A methionine sits on a helix of this target, with other hydrophobic side chains beside it and several arginines around them. The target is a CARD domain-containing protein from Cyanophyceae, and the binder is an antibody Fv. Every structure and binding outcome described here is computed, not measured.

The target sequence: MKIERPDEQELTPEEQRELEKLRAIIEQAIADGIITKGERDRISSAMRSDGKVTRQELELVRTLITEKINAGELTTDYS

The starting design: VH: QVQLVQSGAEVKKPGASVKVSCKASGYTLTSPVVHWVRQAPGQGLEWMGYIDLRNGVTKYNEKFKGKATMTSDTSASTAYMELSSLRSDDTAVYYCARIEQFEFQFAYWGQGTTVTVSS VL: DIVMTQSPSTLSASVGDRVTITCKASQSVYTLVAWYQQKPGKAPKLLISDDNRLQSGVPSRFSGSGSGTEFTLTISSLQPDDFATYFCQQFYEFPYTFGQGTKLEIK

The predicted pose of the binder on its target:
Amino acid sequence: MKIERPDEQELTPEEQRELEKLRAIIEQAIADGIITKGERDRISSAMRSDGKVTRQELELVRTLITEKINAGELTTDYS
Amino acid sequence: QVQLVQSGAEVKKPGASVKVSCKASGYTLTSPVVHWVRQAPGQGLEWMGYIDLRNGVTKYNEKFKGKATMTSDTSASTAYMELSSLRSDDTAVYYCARIEQFEFQFAYWGQGTTVTVSS
Amino acid sequence: DIVMTQSPSTLSASVGDRVTITCKASQSVYTLVAWYQQKPGKAPKLLISDDNRLQSGVPSRFSGSGSGTEFTLTISSLQPDDFATYFCQQFYEFPYTFGQGTKLEIK
Repeated sequence: MKIERPDEQELTPEEQRELEKLRAIIEQAIADGIITKGERDRISSAMRSDGKVTRQELELVRTLITEKINAGELTTDYS
Repeated sequence: QVQLVQSGAEVKKPGASVKVSCKASGYTLTSPVVHWVRQAPGQGLEWMGYIDLRNGVTKYNEKFKGKATMTSDTSASTAYMELSSLRSDDTAVYYCARIEQFEFQFAYWGQGTTVTVSS
Repeated sequence: DIVMTQSPSTLSASVGDRVTITCKASQSVYTLVAWYQQKPGKAPKLLISDDNRLQSGVPSRFSGSGSGTEFTLTISSLQPDDFATYFCQQFYEFPYTFGQGTKLEIK
């Protein structure tokens, strides 16, 4: 039953698996409040791995990484 | 901040090749990937592919495989695109472009390099 | 490849007008469309990313909407600086593809 958002796309099993892999990579990377260049690069690679991006992947990265960096809750390591 | 500076305009004869450069700076929170986009005179924009400046990994739009070759010089933070076997319909402005890290839309553009192929 | 089709190809309008540019995708790209402005002799400039996310420094008179296959760019009150060519672009899947452009001219 789809009742949450009219524009929410249903993920295929493959897309759902990729989303969960991306989530795991992100959660490990941000666990100590610092995200390194290597971790950022790994996340970017995971997002592009199948030549597609889903709205769910974009929202996940924006919520867990981008918004937290902007709010000062997550620190970037530039080296 | 983020800047992309491209090499100057080129005039070439059919059958020649040309190599366009794009020097990138200011990419601490931007993707290390450089995209190439072309615009023929009076036409729209076409995505050609990308190269990762860090490791040289490429992805090409199938339309441009065999025409374009993307390379990089990591120590100079510079991407290159070589166009081979030039024809008059390769006449276009060639842009390099970059994205914010974790984004996919082109937030940063070079000034463009005009390549003119005329007999 | 996903074809992005813009309409109209050319739009004549006066300062103060509300203008709407439409972009249709040949298959669903969900909300994953960006809009660019390009002035003669200049590189494109990103205005809006997916849904209605305005880029920093873009005036609030610009807005985007749409999902699935149909998308619009709206300028609520046209200003002299807005006369340009506008492109939509899908970034859902490779190869990324652009609409053919809409030239917005002064009437």

Antibody residues are marked heavy or light and numbered sequentially along each chain; all others belong to the target. The methionine is Met47, and at the start it touches heavy Phe102 and heavy Phe104 of CDR-H3. Each variant is built on the running best and compared with it.

The first variant has tyrosine in place of heavy Phe102 and asparagine in place of light Tyr92. The phenylalanine lies among Arg40, Ile43, Ser44, Met47, Val61 and Ile65, while light Tyr92, in CDR-L3, shares a backbone hydrogen bond with Val53. The variant is a far poorer predicted binder, with no reliable placement on the target. Burying a hydroxyl among hydrophobic residues may be costly, though either change could be responsible.

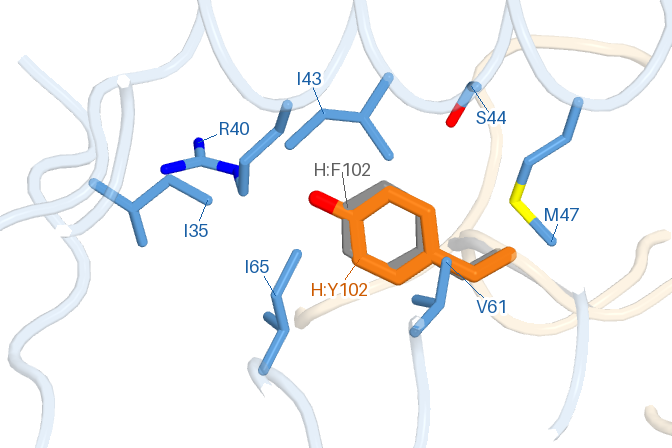
Tyrosine (orange) in place of heavy Phe102 (gray), with target residues including Ile43, Met47, Val61 and Ile65 in blue. These views use one predicted model apiece and draw its polar contacts as dashes; the description keeps to bonds found in a majority of the models.

Next come lysine in place of heavy Ser31, a CDR-H1 residue with no lasting contact, and glutamate in place of light Asp50, which forms a salt bridge from CDR-L2 to Arg62. This pair underperforms in silico. Glutamate keeps the charge and adds length, but the modelled complex is too uncertain to show a cause.

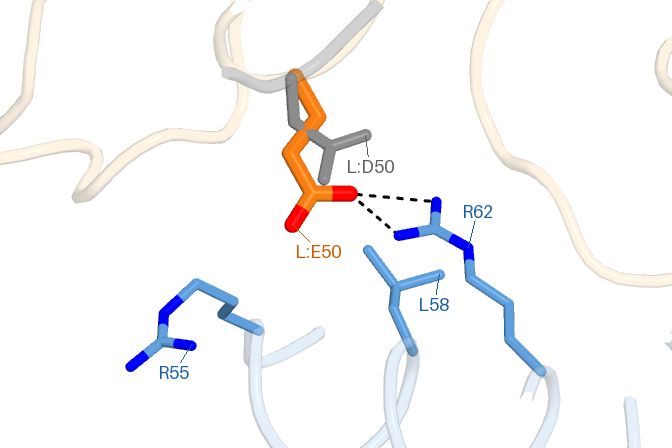
Glutamate in place of light Asp50, with target Arg55, Leu58 and Arg62.

Light Tyr30, in CDR-L1, rests against Gln9, and light Glu93, in CDR-L3, against Lys52. With arginine in place of the tyrosine and glutamine in place of the glutamate, predicted binding is about the same. The arginine hydrogen-bonds to Gln9 and pairs with Glu15, and the glutamine stays against Lys52. A new salt bridge need not pay, perhaps because water already serves both charges well.

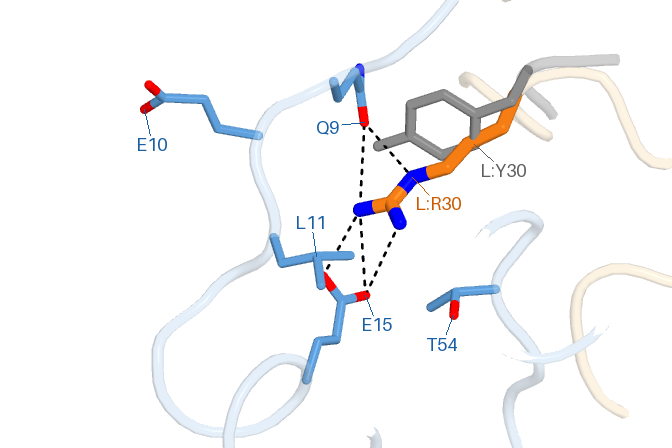
Arginine in place of light Tyr30, with target Gln9, Glu15 and Thr54.

Another variant puts serine in place of heavy Leu29, which leans from CDR-H1 on Thr76 and Tyr78, and leucine in place of light Phe94, which touches Gly51 and hydrogen-bonds to its backbone. It performs about level with the starting design in silico and is set aside. The serine only grazes Tyr78, and heavy Thr28 leaves that ring. Light Leu94 keeps the backbone bond and reaches Arg48, while light Leu32 and light Tyr92 add contacts, so gains may offset losses.

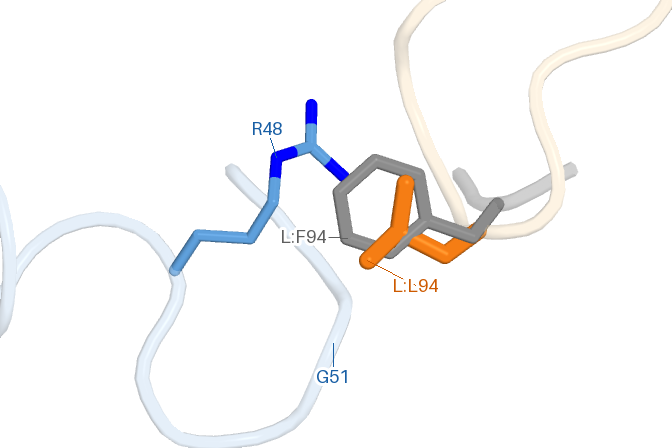
Leucine in place of light Phe94, with target Arg48 and Gly51.

Leucine in place of light Phe94 returns, now with glutamate in place of heavy Gln101, a CDR-H3 residue hydrogen-bonded to Ser44. This variant is expected to be a far stronger binder and becomes the running best. The glutamate lies against Arg40 in a salt bridge, and the leucine preserves the Gly51 contacts, although CDR-H1 loses some packing. An acid suits this arginine-rich surface and is the likelier cause, but it is not tested alone.

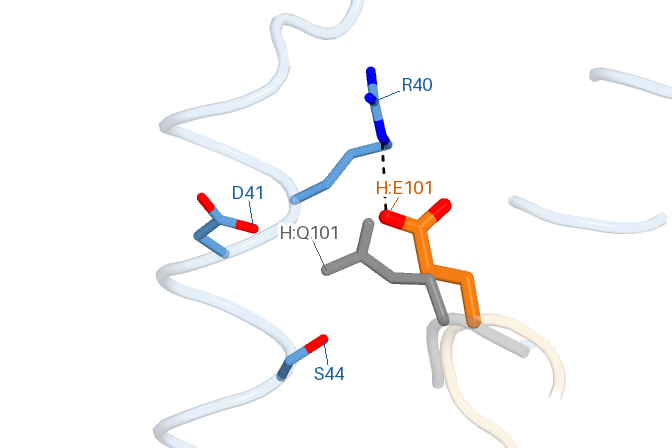
Glutamate in place of heavy Gln101, with target Arg40, Asp41 and Ser44.

Heavy Leu29 now rests on Tyr78, and light Tyr30 still on Gln9. Valine in place of the former and leucine in place of the latter give a far poorer predicted binder. The valine has no lasting contact, and the leucine merely brushes Gln9, Thr54 and Arg55. Both positions have tolerated other changes, so these losses do not explain so large a drop.

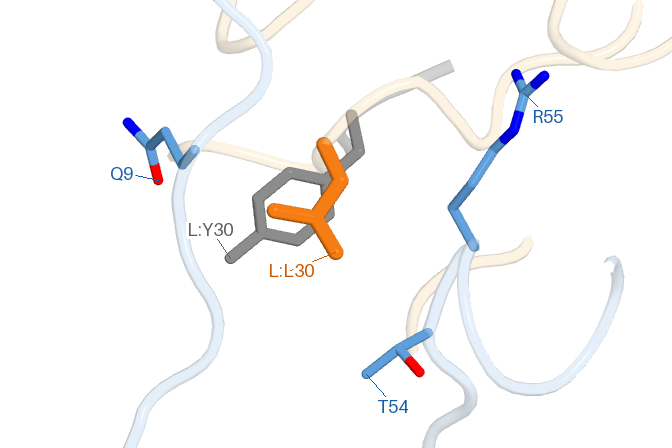
Leucine in place of light Tyr30, with target Gln9, Thr54 and Arg55.

In CDR-H2, heavy Arg54 forms a salt bridge with Asp41 but also sits near the positive Lys37. Lysine takes its place, alongside phenylalanine in place of light Tyr30, the neighbour of Gln9. Predicted binding hardly moves, and the running best stands. The lysine keeps the bridge while the phenylalanine loses Gln9, which suggests that the Gln9 contact is dispensable.

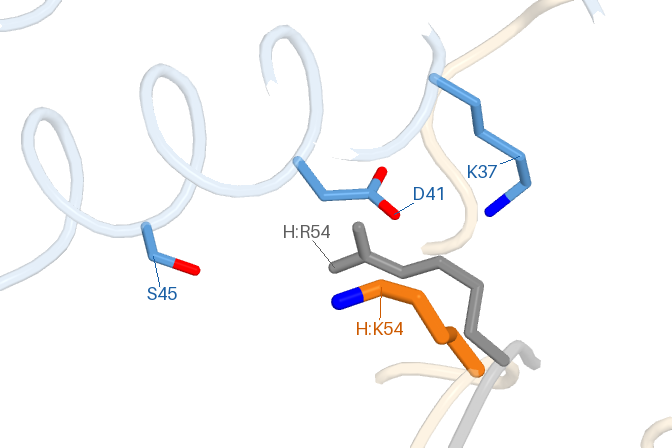
Lysine in place of heavy Arg54, with target Lys37, Asp41 and Ser45.

The next variant has serine in place of that same heavy Arg54, the partner of Asp41, and isoleucine in place of heavy Thr30, which stays clear of the target. It outperforms the running best in silico, and both changes are carried forward. Neither new residue makes a consistent contact. Removing a positive charge near Lys37 may be worth more than the lost salt bridge, though the isoleucine could also act through the shape of CDR-H1.

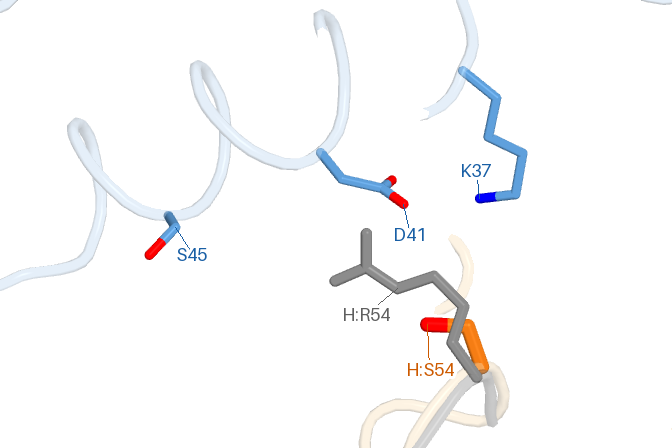
Serine in place of heavy Arg54, with target Lys37, Asp41 and Ser45.

Back in CDR-H3, leucine goes in place of heavy Glu103, which pairs with Arg62, and valine in place of heavy Phe104, which sits among Met47, Arg48, Val53 and Leu58. The result is expected to be a far weaker binder. The antibody shifts, the leucine touches Arg62 with no charge to offer, and the valine reaches only Leu58. New contacts elsewhere apparently cannot make up for losing the bridge and the ring together.

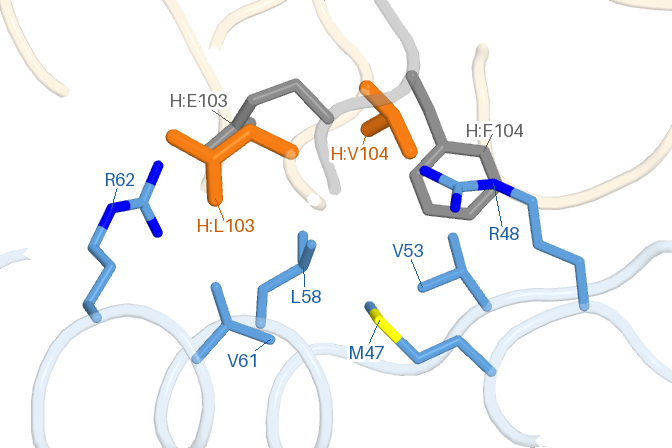
Valine in place of heavy Phe104 and leucine in place of heavy Glu103, with target Met47, Leu58 and Arg62.

Valine in place of heavy Phe104 is then combined with proline in place of heavy Ser31, which at this stage skims Arg48. In silico, this variant underperforms by a wide margin. The valine touches only Val53, and light Glu93 loses a salt bridge to Lys52 as light Asp51 gains one to Arg55. The two valine variants together suggest that a small side chain cannot span this patch.

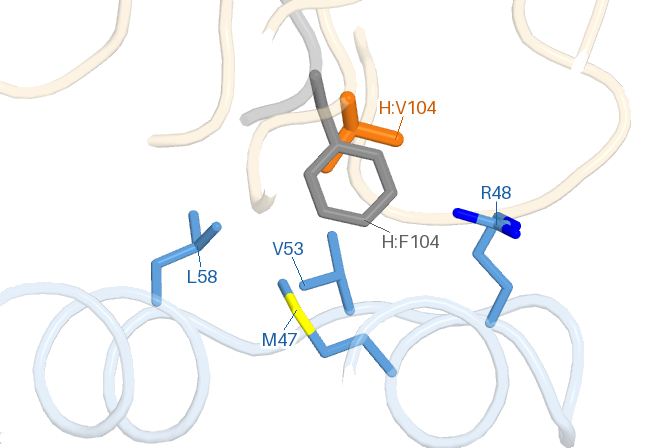
Valine in place of heavy Phe104, with target Met47, Arg48, Val53 and Leu58.

Heavy Val33, in CDR-H1, just reaches Arg48, and light Arg53, in CDR-L2, lies against Arg62 despite their like charges. Tryptophan in place of the valine and methionine in place of the light-chain arginine make a much poorer predicted binder. The tryptophan presses on Ser44 and Arg48, the methionine scarcely meets Arg62, and the antibody moves, with heavy Phe102 losing Ser44. The bulky ring may be wedging the interface out of position.

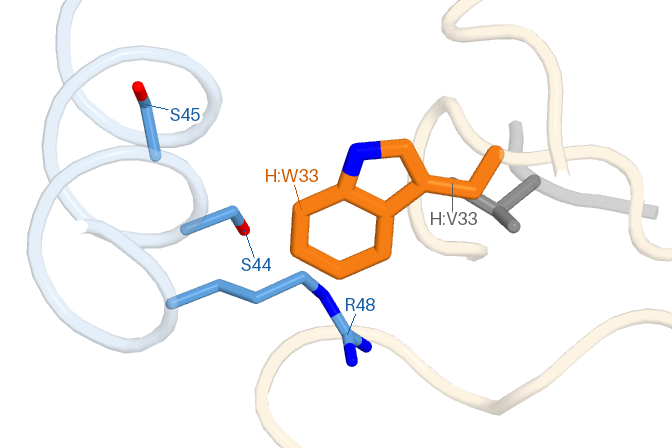
Tryptophan in place of heavy Val33, with target Ser44, Ser45 and Arg48.

On the light chain, threonine goes in place of light Leu32, which covers Val53, Thr54 and Arg55, and aspartate in place of light Glu93, which is salt-bridged to Lys52. This variant underperforms heavily in silico. The threonine retains only Thr54, and the aspartate touches Lys52 without the bridge. Both side chains are shorter, so lost reach is a plausible cause.

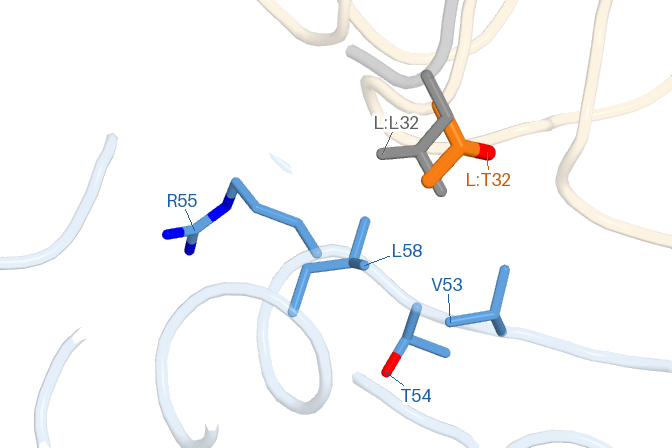
Threonine in place of light Leu32, with target Val53, Thr54, Arg55 and Leu58.

Isoleucine in place of heavy Leu29, which touches Tyr78, comes with histidine in place of light Ser28, a CDR-L1 residue grazing Gln9. The variant is a comparable predicted binder and is not kept. The isoleucine brushes Tyr78 and the histidine brushes Asp7, as might be expected at the rim of an interface.

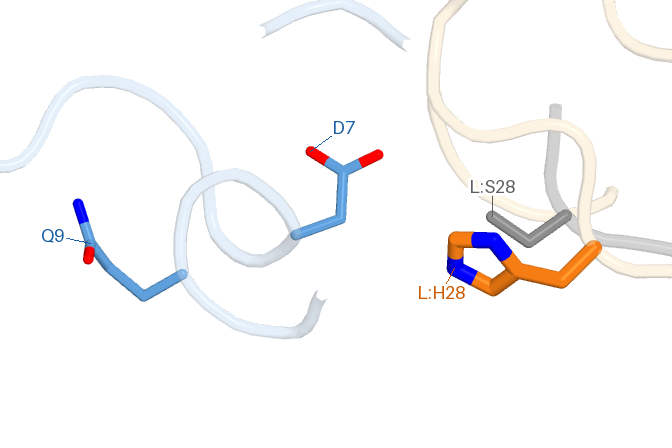
Histidine in place of light Ser28, with target Asp7 and Gln9.

Then come alanine in place of heavy Ile99, in CDR-H3, and glycine in place of light Tyr92. The isoleucine only skims Arg48, whereas the tyrosine by now hydrogen-bonds to Glu15 and lies against Lys52 and Val53, besides making its backbone bond. This is a better predicted binder and the new running best. Glycine keeps the backbone bond to Val53, heavy Val33 settles on Arg48 and heavy Ser54 on Asp41, while light Glu93 loses its salt bridge. Trimming bulk may let the loops sit more comfortably, but neither change can take the credit alone.

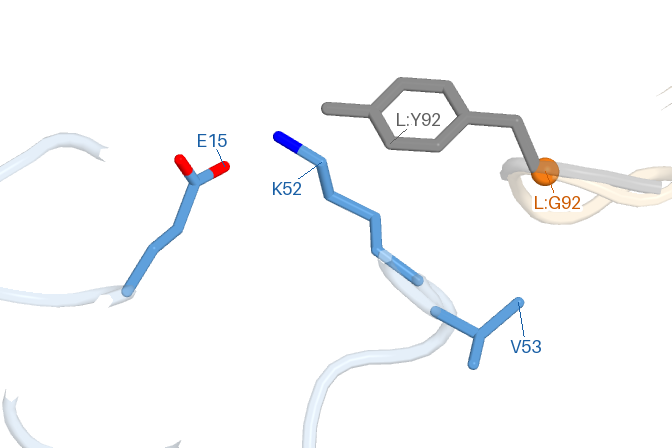
Glycine in place of light Tyr92, with target Glu15, Lys52 and Val53.

Valine in place of heavy Thr28, which is in faint contact with Tyr78, is paired with glutamate in place of light Tyr30, still on Gln9. Predicted binding is essentially unchanged, and so the running best stays. The valine is out of contact, the glutamate hydrogen-bonds to the backbone of Arg55, and light Thr31 comes off that arginine. It looks like an even trade.

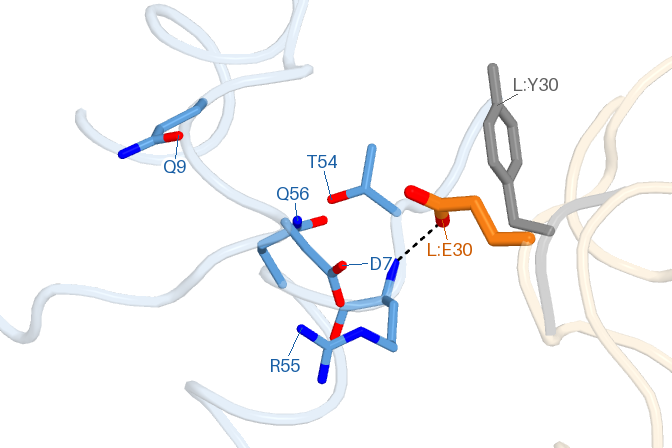
Glutamate in place of light Tyr30, with target Gln9, Thr54 and Arg55.

Another variant has alanine in place of heavy Phe104, the ring among Met47, Arg48, Val53 and Leu58, and methionine in place of light Phe91, which grazes Val53 and Leu58. It is expected to be a much weaker binder. The alanine meets only Val53, the methionine brushes Lys52 and Val53, and the antibody shifts, losing the backbone bond at light Gly92. The heavy-chain ring may help hold its neighbours in register.

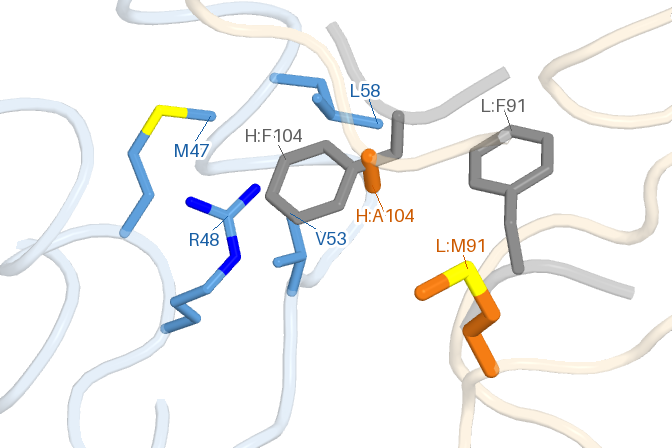
Alanine in place of heavy Phe104 and methionine in place of light Phe91, with target Met47, Val53 and Leu58.

At the same patch, threonine goes in place of heavy Phe104, together with isoleucine in place of light Tyr30 beside Gln9. The variant is a far poorer predicted binder. The isoleucine keeps Gln9, but the threonine hardly reaches Val53. A small polar residue probably leaves the hydrophobic surface uncovered, and a new salt bridge from heavy Asp52 to Arg48 does not rescue the design.

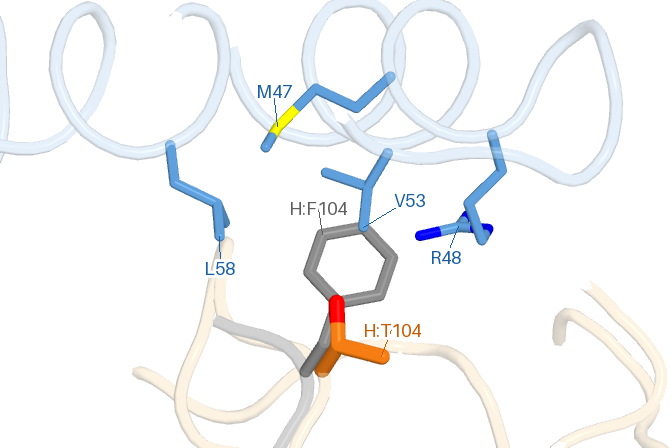
Threonine in place of heavy Phe104, with target Met47, Arg48, Val53 and Leu58.

Isoleucine in place of heavy Phe104, again at the Met47 patch, is tried with alanine in place of heavy Gln105, which just meets Arg62. This variant underperforms in silico. The isoleucine holds only Val53, the alanine has no lasting contact, and light Leu32 and light Gly92 lose their links to Val53. Being hydrophobic seems insufficient here without the breadth of a ring.

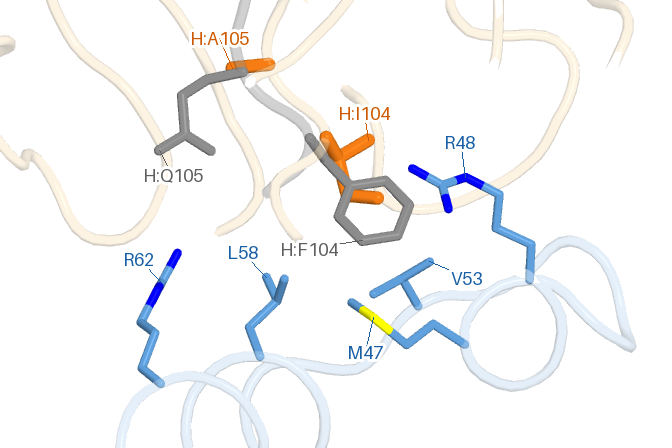
Isoleucine in place of heavy Phe104 and alanine in place of heavy Gln105, with target Met47, Val53, Leu58 and Arg62.

The best design overall carries heavy Ile30, Ser54, Ala99 and Glu101, with light Gly92 and Leu94. It is expected to be a far stronger binder than the start, and its interface is modelled with confidence.

Its sequence: VH: QVQLVQSGAEVKKPGASVKVSCKASGYTLISPVVHWVRQAPGQGLEWMGYIDLSNGVTKYNEKFKGKATMTSDTSASTAYMELSSLRSDDTAVYYCARAEEFEFQFAYWGQGTTVTVSS VL: DIVMTQSPSTLSASVGDRVTITCKASQSVYTLVAWYQQKPGKAPKLLISDDNRLQSGVPSRFSGSGSGTEFTLTISSLQPDDFATYFCQQFGELPYTFGQGTKLEIK

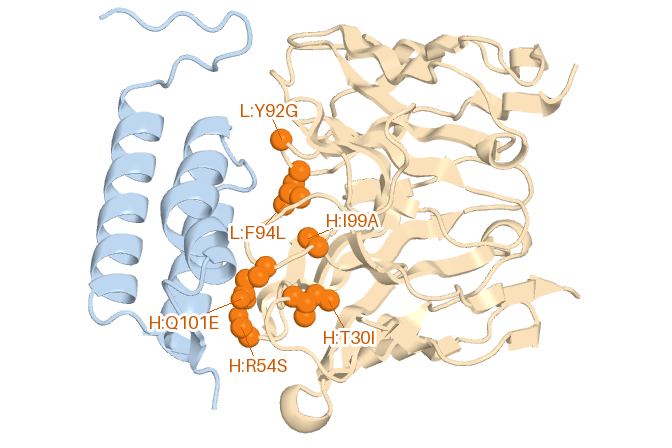
The final complex, with the target in pale blue, the binder in pale orange and side chains that differ from the start as orange spheres.

For this target, the predictions favor a phenylalanine on each side of Met47: heavy Phe102 against Ile43, Val61 and Ile65, and heavy Phe104 against Arg48, Val53 and Leu58. The evidence is fullest for heavy Phe104, where every variant with a smaller residue fares worse, although each also carries a second change.

Around that core, they favor acids facing the target's arginines: heavy Glu101 at Arg40, heavy Glu103 and light Asp50 at Arg62, and light Asp51 at Arg5 and Arg55. CDR-L3 holds Gly51 and Val53 through its backbone, so light positions 92 and 94 need no aromatic ring, and serine can serve at heavy position 54. Light position 30 accepts varied chemistry, though the variants with leucine or isoleucine there do poorly.

The predictions argue against shrinking heavy Phe104 and, more tentatively, against adding a hydroxyl to heavy Phe102, removing the charge of heavy Glu103, crowding heavy position 33, or shortening light Leu32 and light Glu93 together.